Mutating a nanobody against the bacterial UPF0311 protein HOW73_15465

The surface this nanobody covers on the bacterial UPF0311 protein HOW73_15465 is built from several strands and their neighboring loops. It offers hydrophobic side chains, scattered charges and exposed backbone that can form hydrogen bonds.

The target sequence is: MQTRPLMTLQLRTAPTQETGEGPHGKQVTFPITGGTFEGQRLRGEVLPGGNDWTVKRADGVLELDLRITLKTDDGALIHMTFEGIRDDDAENGPYFRTLPRFETADPKYAFLNRLLAVGSGEIRAGSPVHEIEELL

The starting nanobody sequence is: EVQLVESGGGLVQPGGSLRLSCAASDYTYSIPTWGWYRQAPGKGREFVAAIEVFDSTFYADSVKGRFTISRDNSKNTVYLQMNSLRAEDTAVYYCAAMLGLSPEYDYWGQGTQVTVSS

Co-folded model of the target and the binder:
């Protein structure tokens, strides 16, 4: 299965909201206040108002559930979500993968409505960077 | 507003150890993510270690295996255990309390000097 780069995503957040240990594990909400995305076919800023709703399961795996709106430099709006997992105990170092989805009405970016993507998270200086690739 | 007080710096011989501490004073909430950074003369501030809200730890390649970050939530305090110190570890070390992933929610200590010299 082949992929090609789609974008690099970096998020800014307000302080975390820790709801504590629930039936599904330790829950933490990351309120999104901004960020950037950069790729050859699209670039721009992340709009405030989204969230990453995370759960650390009893087996130690972190689940991610991100919902955000992107605004391209030329003004298009794109709804982006991903679900994902992060396993810090994986044999070869952290395993950090996401399944992004996109939706937009803007004709220039409507190709996003017709693709599947995968993401790879990497922690740099304590901060995550998401590299997102289109499945070909 | 978070005020951070660092301690534990000093002069140590190569191969020696130091333990840095940083406490959040007058702050009643738990700090979700702590970091340690350092700055040598004439260089930019560089990442050393972090411990995040999920208790995962991260280290710069230059310190892996020698430094250990830990925290005590009951004292709202982060620690950096530095072992097998080398001359290149000489720097001012800063703790950071990172409430979110934006610089406006980062709080910094005043810095503590670590000098590794024979």
């Amino acid at each position: 299965m082949q992929t090609r780069p789609l974008m690099t995503l970096q998020l800014r957040t307000a302080p975390t909201q820790e709801t504590g240990e629930g039936p599904h594990g330790k829950q933490v909400t990351f309120p999104i206040t901004g960020g950037t995305f950069e790729g050859q076919r699209l670039r721009g800023e992340v709009l405030p108002g989204g969230n990453d709703w995370t759960v650390k399961r009893a087996d130690g795996v972190l689940e991610l559930d991100l919902r955000i709106t992107l605004k391209t430099d030329d003004g298009a709006l794109i709804h982006m979500t991903f679900e994902g997992i992060r396993d810090d105990d994986a044999e070869n170092g952290p395993y950090f993968r996401t399944l992004p989805r996109f939706e937009t009405a803007d004709p220039k970016y409507a190709f996003l409505n017709r693709l599947l993507a995968v993401g790879s998270g990497e922690i740099r200086a304590g901060s995550p960077v998401h590299e997102i690739e289109e499945l070909l | 507003e978070v005020q951070l007080v660092e301690s534990g710096g000093g002069l140590v011989q190569p191969g020696g150890s130091l333990r840095l501490s940083c406490a959040a004073s007058d702050y009643t909430y738990s700090i979700p993510t702590w970091g340690w950074y350092r700055q040598a003369p004439g260089k930019g501030r560089e990442f050393v270690a972090a411990i995040e809200v999920f208790d995962s730890t991260f280290y710069a390649d230059s310190v892996k295996g020698r430094f250990t970050i830990s925290r005590d939530n009951s004292k709202n305090t982060v620690y950096l255990q530095m072992n097998s110190l080398r001359a290149e570890d000489t720097a001012v070390y800063y703790c950071a309390a990172m409430l979110g992933l934006s610089p406006e929610y980062d709080y910094w200590g005043q810095g503590t000097q670590v000098t590794v010299s024979s």

Residues are numbered sequentially along each chain, without an antibody numbering scheme. All structures and binding outcomes here are computed predictions, not measurements.

At the start, the binder's CDR2 loop packs around target V28 and reaches target R86, while CDR3 runs along target T13 to T16. Each candidate is compared with the template, the best design so far, and its mutations carry forward only if it becomes the new template. Mutated positions always belong to the binder.

The first candidate changes CDR3 with L to I at position 101, S to Y at 102 and Y to F at 105. L101 packs against target T13 and P128 and hydrogen-bonds to the T13 backbone, S102 grazes target R12, and Y105 has no steady contact. The candidate is predicted to bind much more weakly. It has no reliable pose, so its new contacts are unknown, though a large ring at 102 might crowd the target strand.

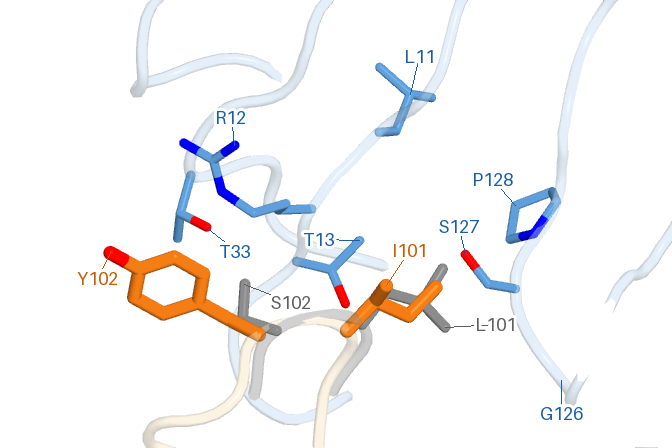
L to I at 101 and S to Y at 102 are shown near target R12, T13 and P128, with old side chains gray, new ones orange and target residues blue. The close-ups each come from a single predicted structure, whose polar contacts are dashed; the text counts only contacts that most of the models share.

The next combines F to K at position 54, L to Y at 101 and S to H at 102. In CDR2, F54 lies against target V28, F30, K56 and L62, while L101 and S102 sit by target T13 and R12. Predicted binding is far weaker, with no dependable placement. A lysine at 54 would bring positive charge beside target K56 and hydrophobic side chains, although the CDR3 mutations may also contribute.

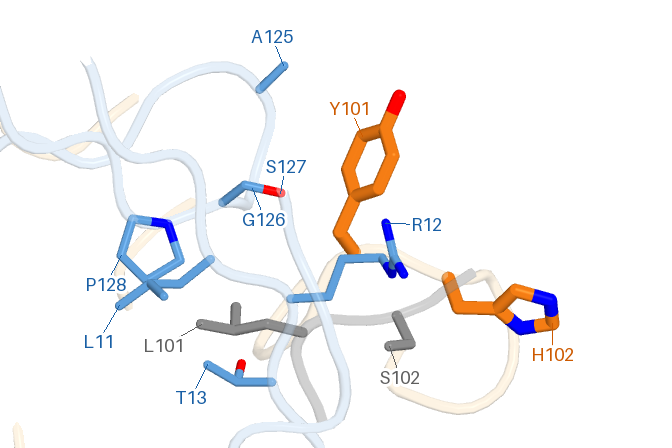
L to Y at 101 and S to H at 102 appear with target R12, T13 and P128.

Another candidate carries F to E at position 58, L to Y at 99 and S to L at 102. F58 rests on target I123, L99 packs on target P15 and pairs its backbone with T16, and S102 lightly touches target R12. This design is expected to bind much more weakly, and its pose is uncertain. Glutamate is probably a poor partner for the hydrocarbon side chain of I123, but its effect is not isolated.

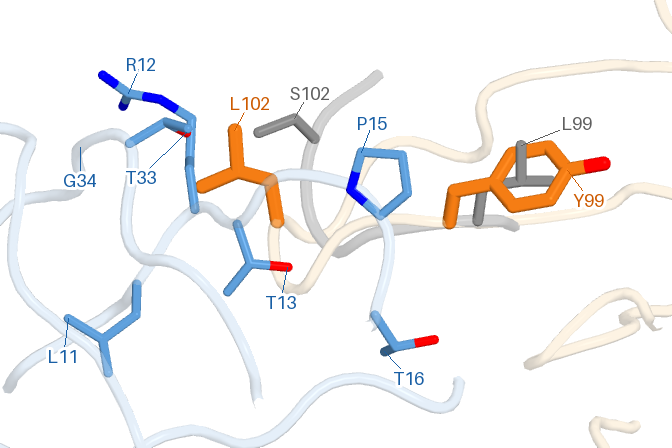
L to Y at 99 and S to L at 102 are laid onto the template's pose near target R12, P15 and T16.

Within CDR2, V to D at position 53 is paired with F to I at 58. V53 packs against target E18 and V28 and makes a backbone hydrogen bond to K26, while F58 covers target I123. The prediction is for much weaker binding, without a settled pose. Aspartate could be repelled by E18, and isoleucine offers I123 less surface than a ring.

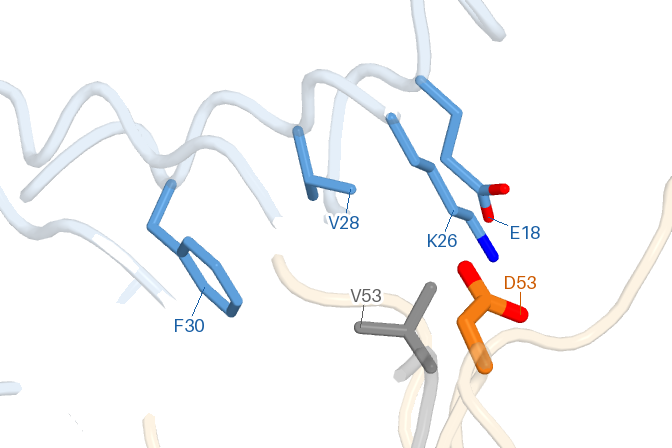
V to D at 53 is laid onto the template's pose among target E18, K26, V28 and F30.

In CDR3, G to T at position 100 accompanies L to G at 101. G100 skims target T13, A14 and P15, and L101 packs on target T13 and P128. The pair is predicted to bind far more weakly, and no convincing complex emerges. Glycine at 101 has no side chain to pack, and threonine at 100 may restrict the shape of the loop.

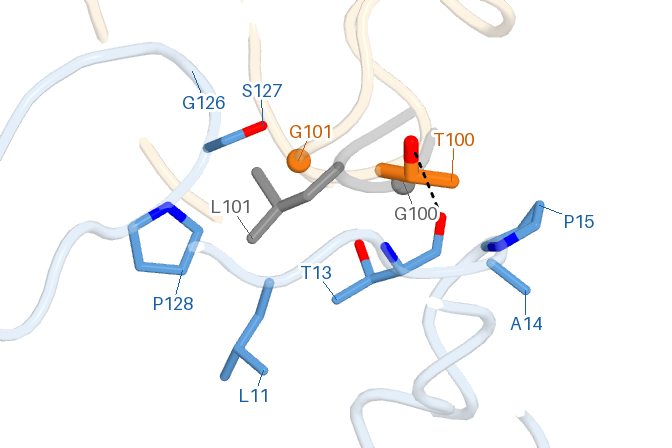
G to T at 100 and L to G at 101 are shown with target T13, A14, P15 and P128.

The next candidate has M to K at position 98 and L to V at 101. M98 has no lasting target contact, whereas L101 lies on target T13 and P128. This one is predicted to bind more tightly and becomes the template. V101 keeps that packing, adds target F30, and makes backbone hydrogen bonds to target T13 and S127, while K98 only brushes target A125 to S127. Elsewhere, binder V53 gains target F30, binder S102 packs on target R12, and binder E104 forms a salt bridge with R12. The shorter valine may let CDR3 settle closer, although the credit belongs to the pair.

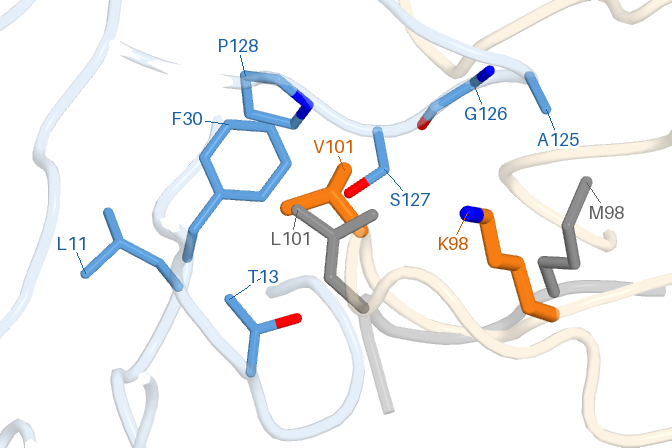
L to V at 101 and M to K at 98 appear with target T13, F30, S127 and P128.

On this template, F to V at position 54 is combined with Y to F at 105. F54 covers target V28, F30, K56 and L62, and Y105 now packs on target A125 and hydrogen-bonds to its backbone. Modelled binding is much weaker, with no trustworthy pose. Both mutations remove something plausibly useful: a broad ring at 54 and a hydroxyl at 105.

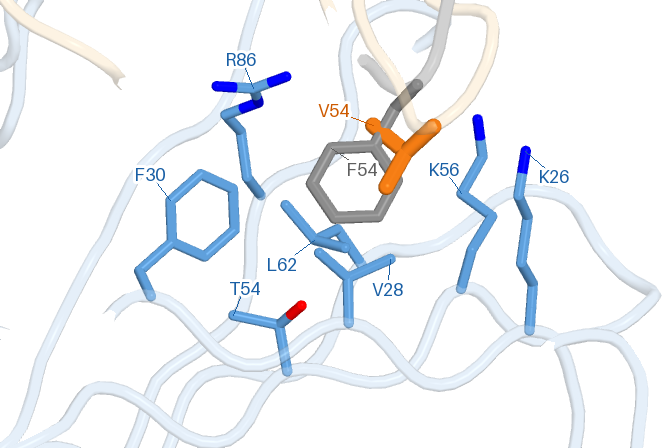
F to V at 54 is shown among target V28, F30, K56 and L62.

Another candidate joins E to D at position 52, F to V at 54 and L to P at 99. E52 forms a salt bridge with target R86, F54 fills the patch around target V28, and L99 lies along target P15 and T16. It is predicted to bind much more weakly. D52 and P99 keep their predecessors' contacts, but V54 retains only target K56, losing V28, F30 and L62. That lost packing is the likeliest cause, though binder R71 also comes near the like-charged target K26.

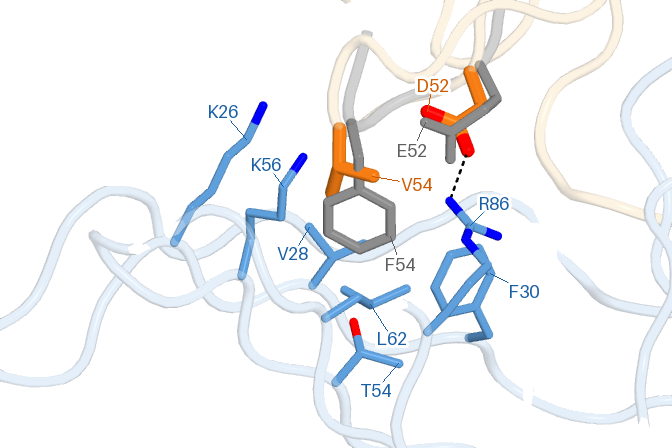
F to V at 54 and E to D at 52 appear with target V28, F30, L62 and R86.

Mutations across the CDRs follow: P to E at position 32, F to Y at 58 and P to A at 103. P32 grazes target T16 and E18, F58 packs on target I123, and P103 skirts target Q10 to R12 and S127. Much weaker binding is predicted, and the pose is unresolved. Glutamate at 32 could be repelled by E18, while losing the prolines may loosen their loops.

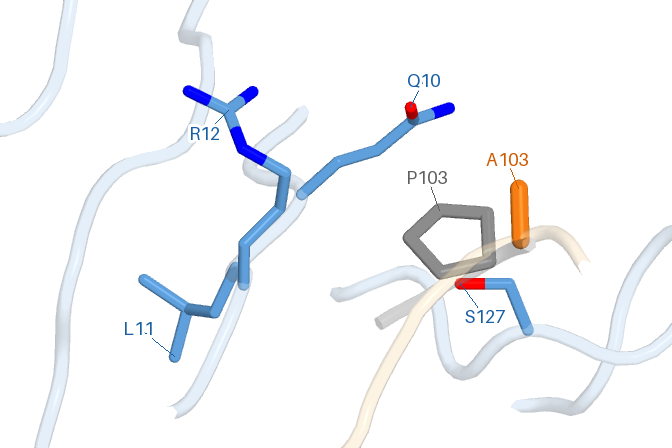
P to A at 103 is shown beside target Q10, L11, R12 and S127.

Back in CDR3, L to I at position 99 comes with V to Y at 101. L99 contacts target P15 and T16, and V101 nestles among target T13, F30 and P128. The candidate is expected to bind far more weakly and cannot be placed with confidence. Tyrosine may be too large for the space valine occupies, which would fit the earlier candidate with Y101.

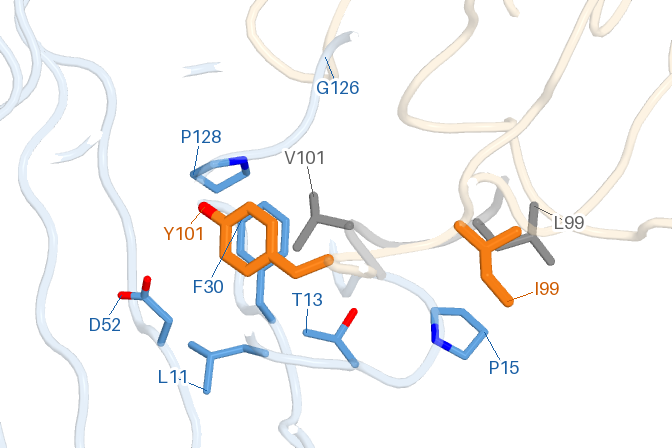
V to Y at 101 and L to I at 99 appear with target T13, P15, F30 and P128.

The next set is L to M at position 99, S to R at 102 and P to I at 103. L99 rests on target P15, S102 packs on target R12 and hydrogen-bonds to the T13 backbone, and P103 lightly touches that strand. Predicted binding again weakens sharply, with no clear pose. Arginine at 102 would probably forfeit the serine's hydrogen bond and put positive charge beside R12.

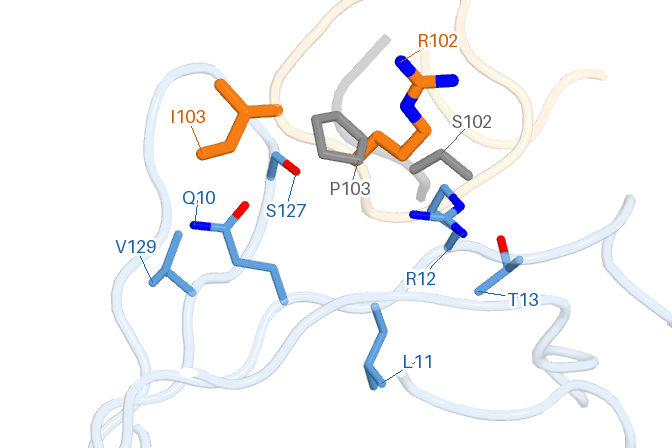
S to R at 102 and P to I at 103 are shown with target Q10, R12 and T13.

A further candidate combines F to M at position 54, S to R at 102 and Y to I at 105. The old residues contact the target's V28 patch, R12 and A125, respectively. It is predicted to bind much more weakly and lacks a credible pose. Methionine may not replace a flat ring and isoleucine has no hydroxyl, but with R102 also present the causes cannot be separated.

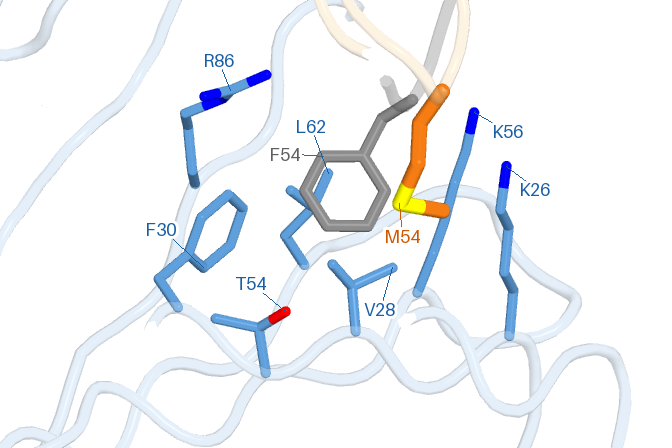
F to M at 54 is laid onto the template's pose among target V28, F30, K56 and L62.

Next come P to A at position 32, E to D at 52 and L to N at 99. P32 barely reaches target T16 and E18, E52 pairs with target R86, and L99 meets target P15 and T16. Tighter binding is predicted, making this the new template. A32 now packs on T16, D52 keeps the salt bridge, and N99 preserves both the P15 packing and the backbone bond to T16. The closer fit at 32 may explain the gain. The result also suggests that D52 was not the main liability when it accompanied V54.

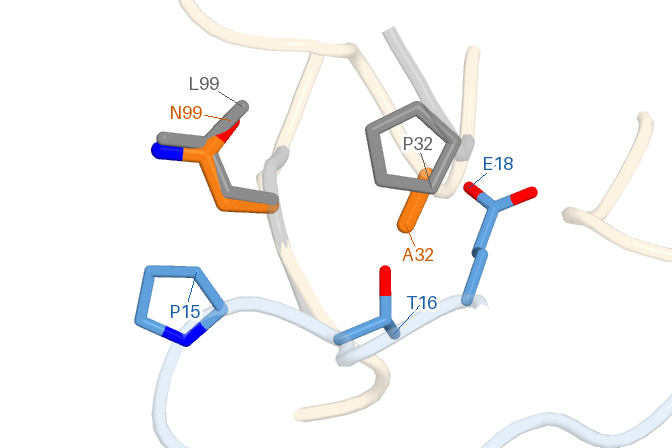
L to N at 99 and P to A at 32 appear with target P15, T16 and E18.

The following candidate has S to T at position 30, T to V at 33 and N to R at 99. In CDR1, S30 grazes target E18 and T33 grazes target G126, while N99 lies along target P15 and T16. This design is predicted to bind more tightly and takes over as the template. Each new residue repeats the old contacts, and binder V53 loses target F30, so the contacts do not explain the gain.

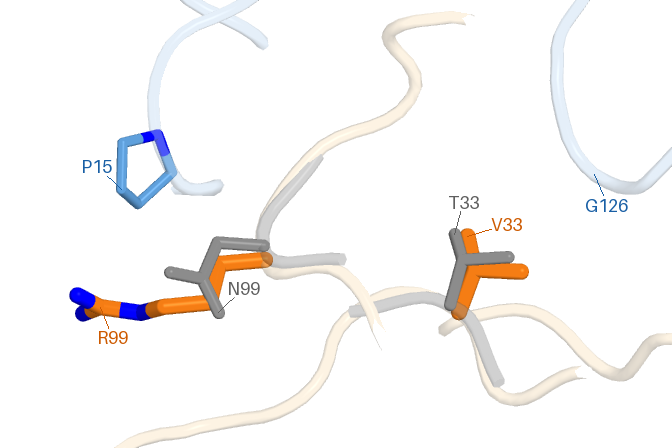
N to R at 99 and T to V at 33 are shown with target P15 and G126.

Then A to P at position 50 is tried with F to Y at 58 and R to L at 99. A50 brushes target A125 and G126, F58 packs on target I123, and R99 contacts target P15 and T16. The combination is predicted to bind far more weakly. L99 keeps its contacts and binder V33 packs on G126, but P50 only grazes G126, Y58 has no steady contact, and binder framework residue F47 loses A125. Proline may distort its strand, or the added hydroxyl may suit I123 poorly.

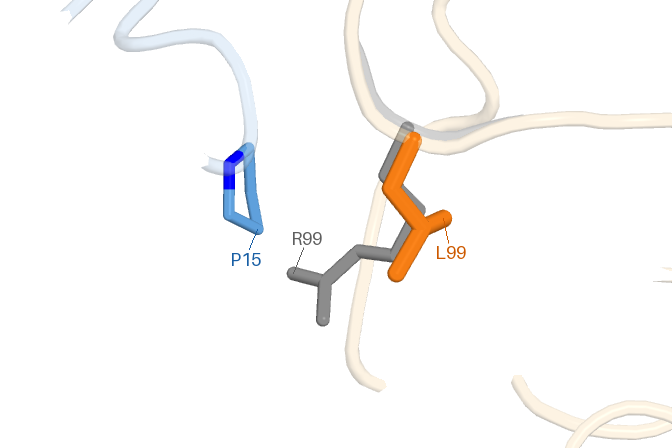
R to L at 99 is shown beside target P15.

The best design overall is therefore the template carrying T30, A32, V33, D52, K98, R99 and V101. It has a confidently modelled interface and is predicted to bind much more tightly than the starting nanobody.

Its sequence is: EVQLVESGGGLVQPGGSLRLSCAASDYTYTIAVWGWYRQAPGKGREFVAAIDVFDSTFYADSVKGRFTISRDNSKNTVYLQMNSLRAEDTAVYYCAAKRGVSPEYDYWGQGTQVTVSS

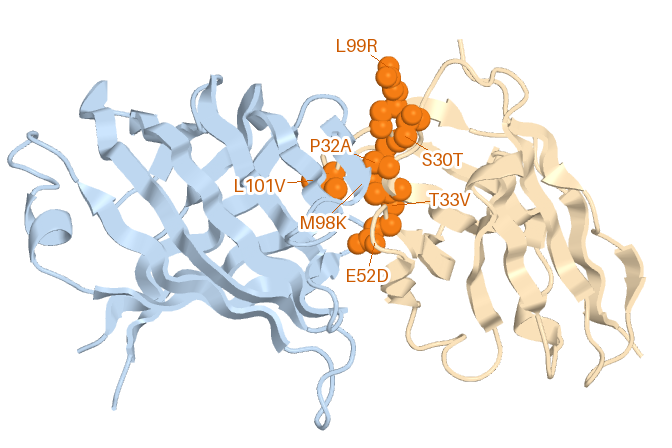
The final complex is shown with the target pale blue, the binder pale orange and side chains that differ from the start as orange spheres.

Although every mutation was tested in company, the predictions favor a consistent pattern. In and around CDR2, they favor phenylalanine at binder position 54 for target V28, F30 and L62, valine at 53, and phenylalanines at 58 and 47 for target I123 and A125. An acidic residue at 52 pairs with target R86, and serine at 56 hydrogen-bonds to target R86 and D88. In CDR1, alanine at 32 fits against target T16.

In CDR3, they favor compact valine at 101 among target T13, F30 and P128, serine at 102 and glutamate at 104 beside target R12, and tyrosine at 105 for the target A125 backbone. Position 99 bonds to target T16 through its backbone and accepts quite different side chains. The predictions weigh against bulky residues at 102, tyrosine or glycine at 101, replacing the phenylalanine at 54 or 58, and adding like charges beside target E18, K56 or R12.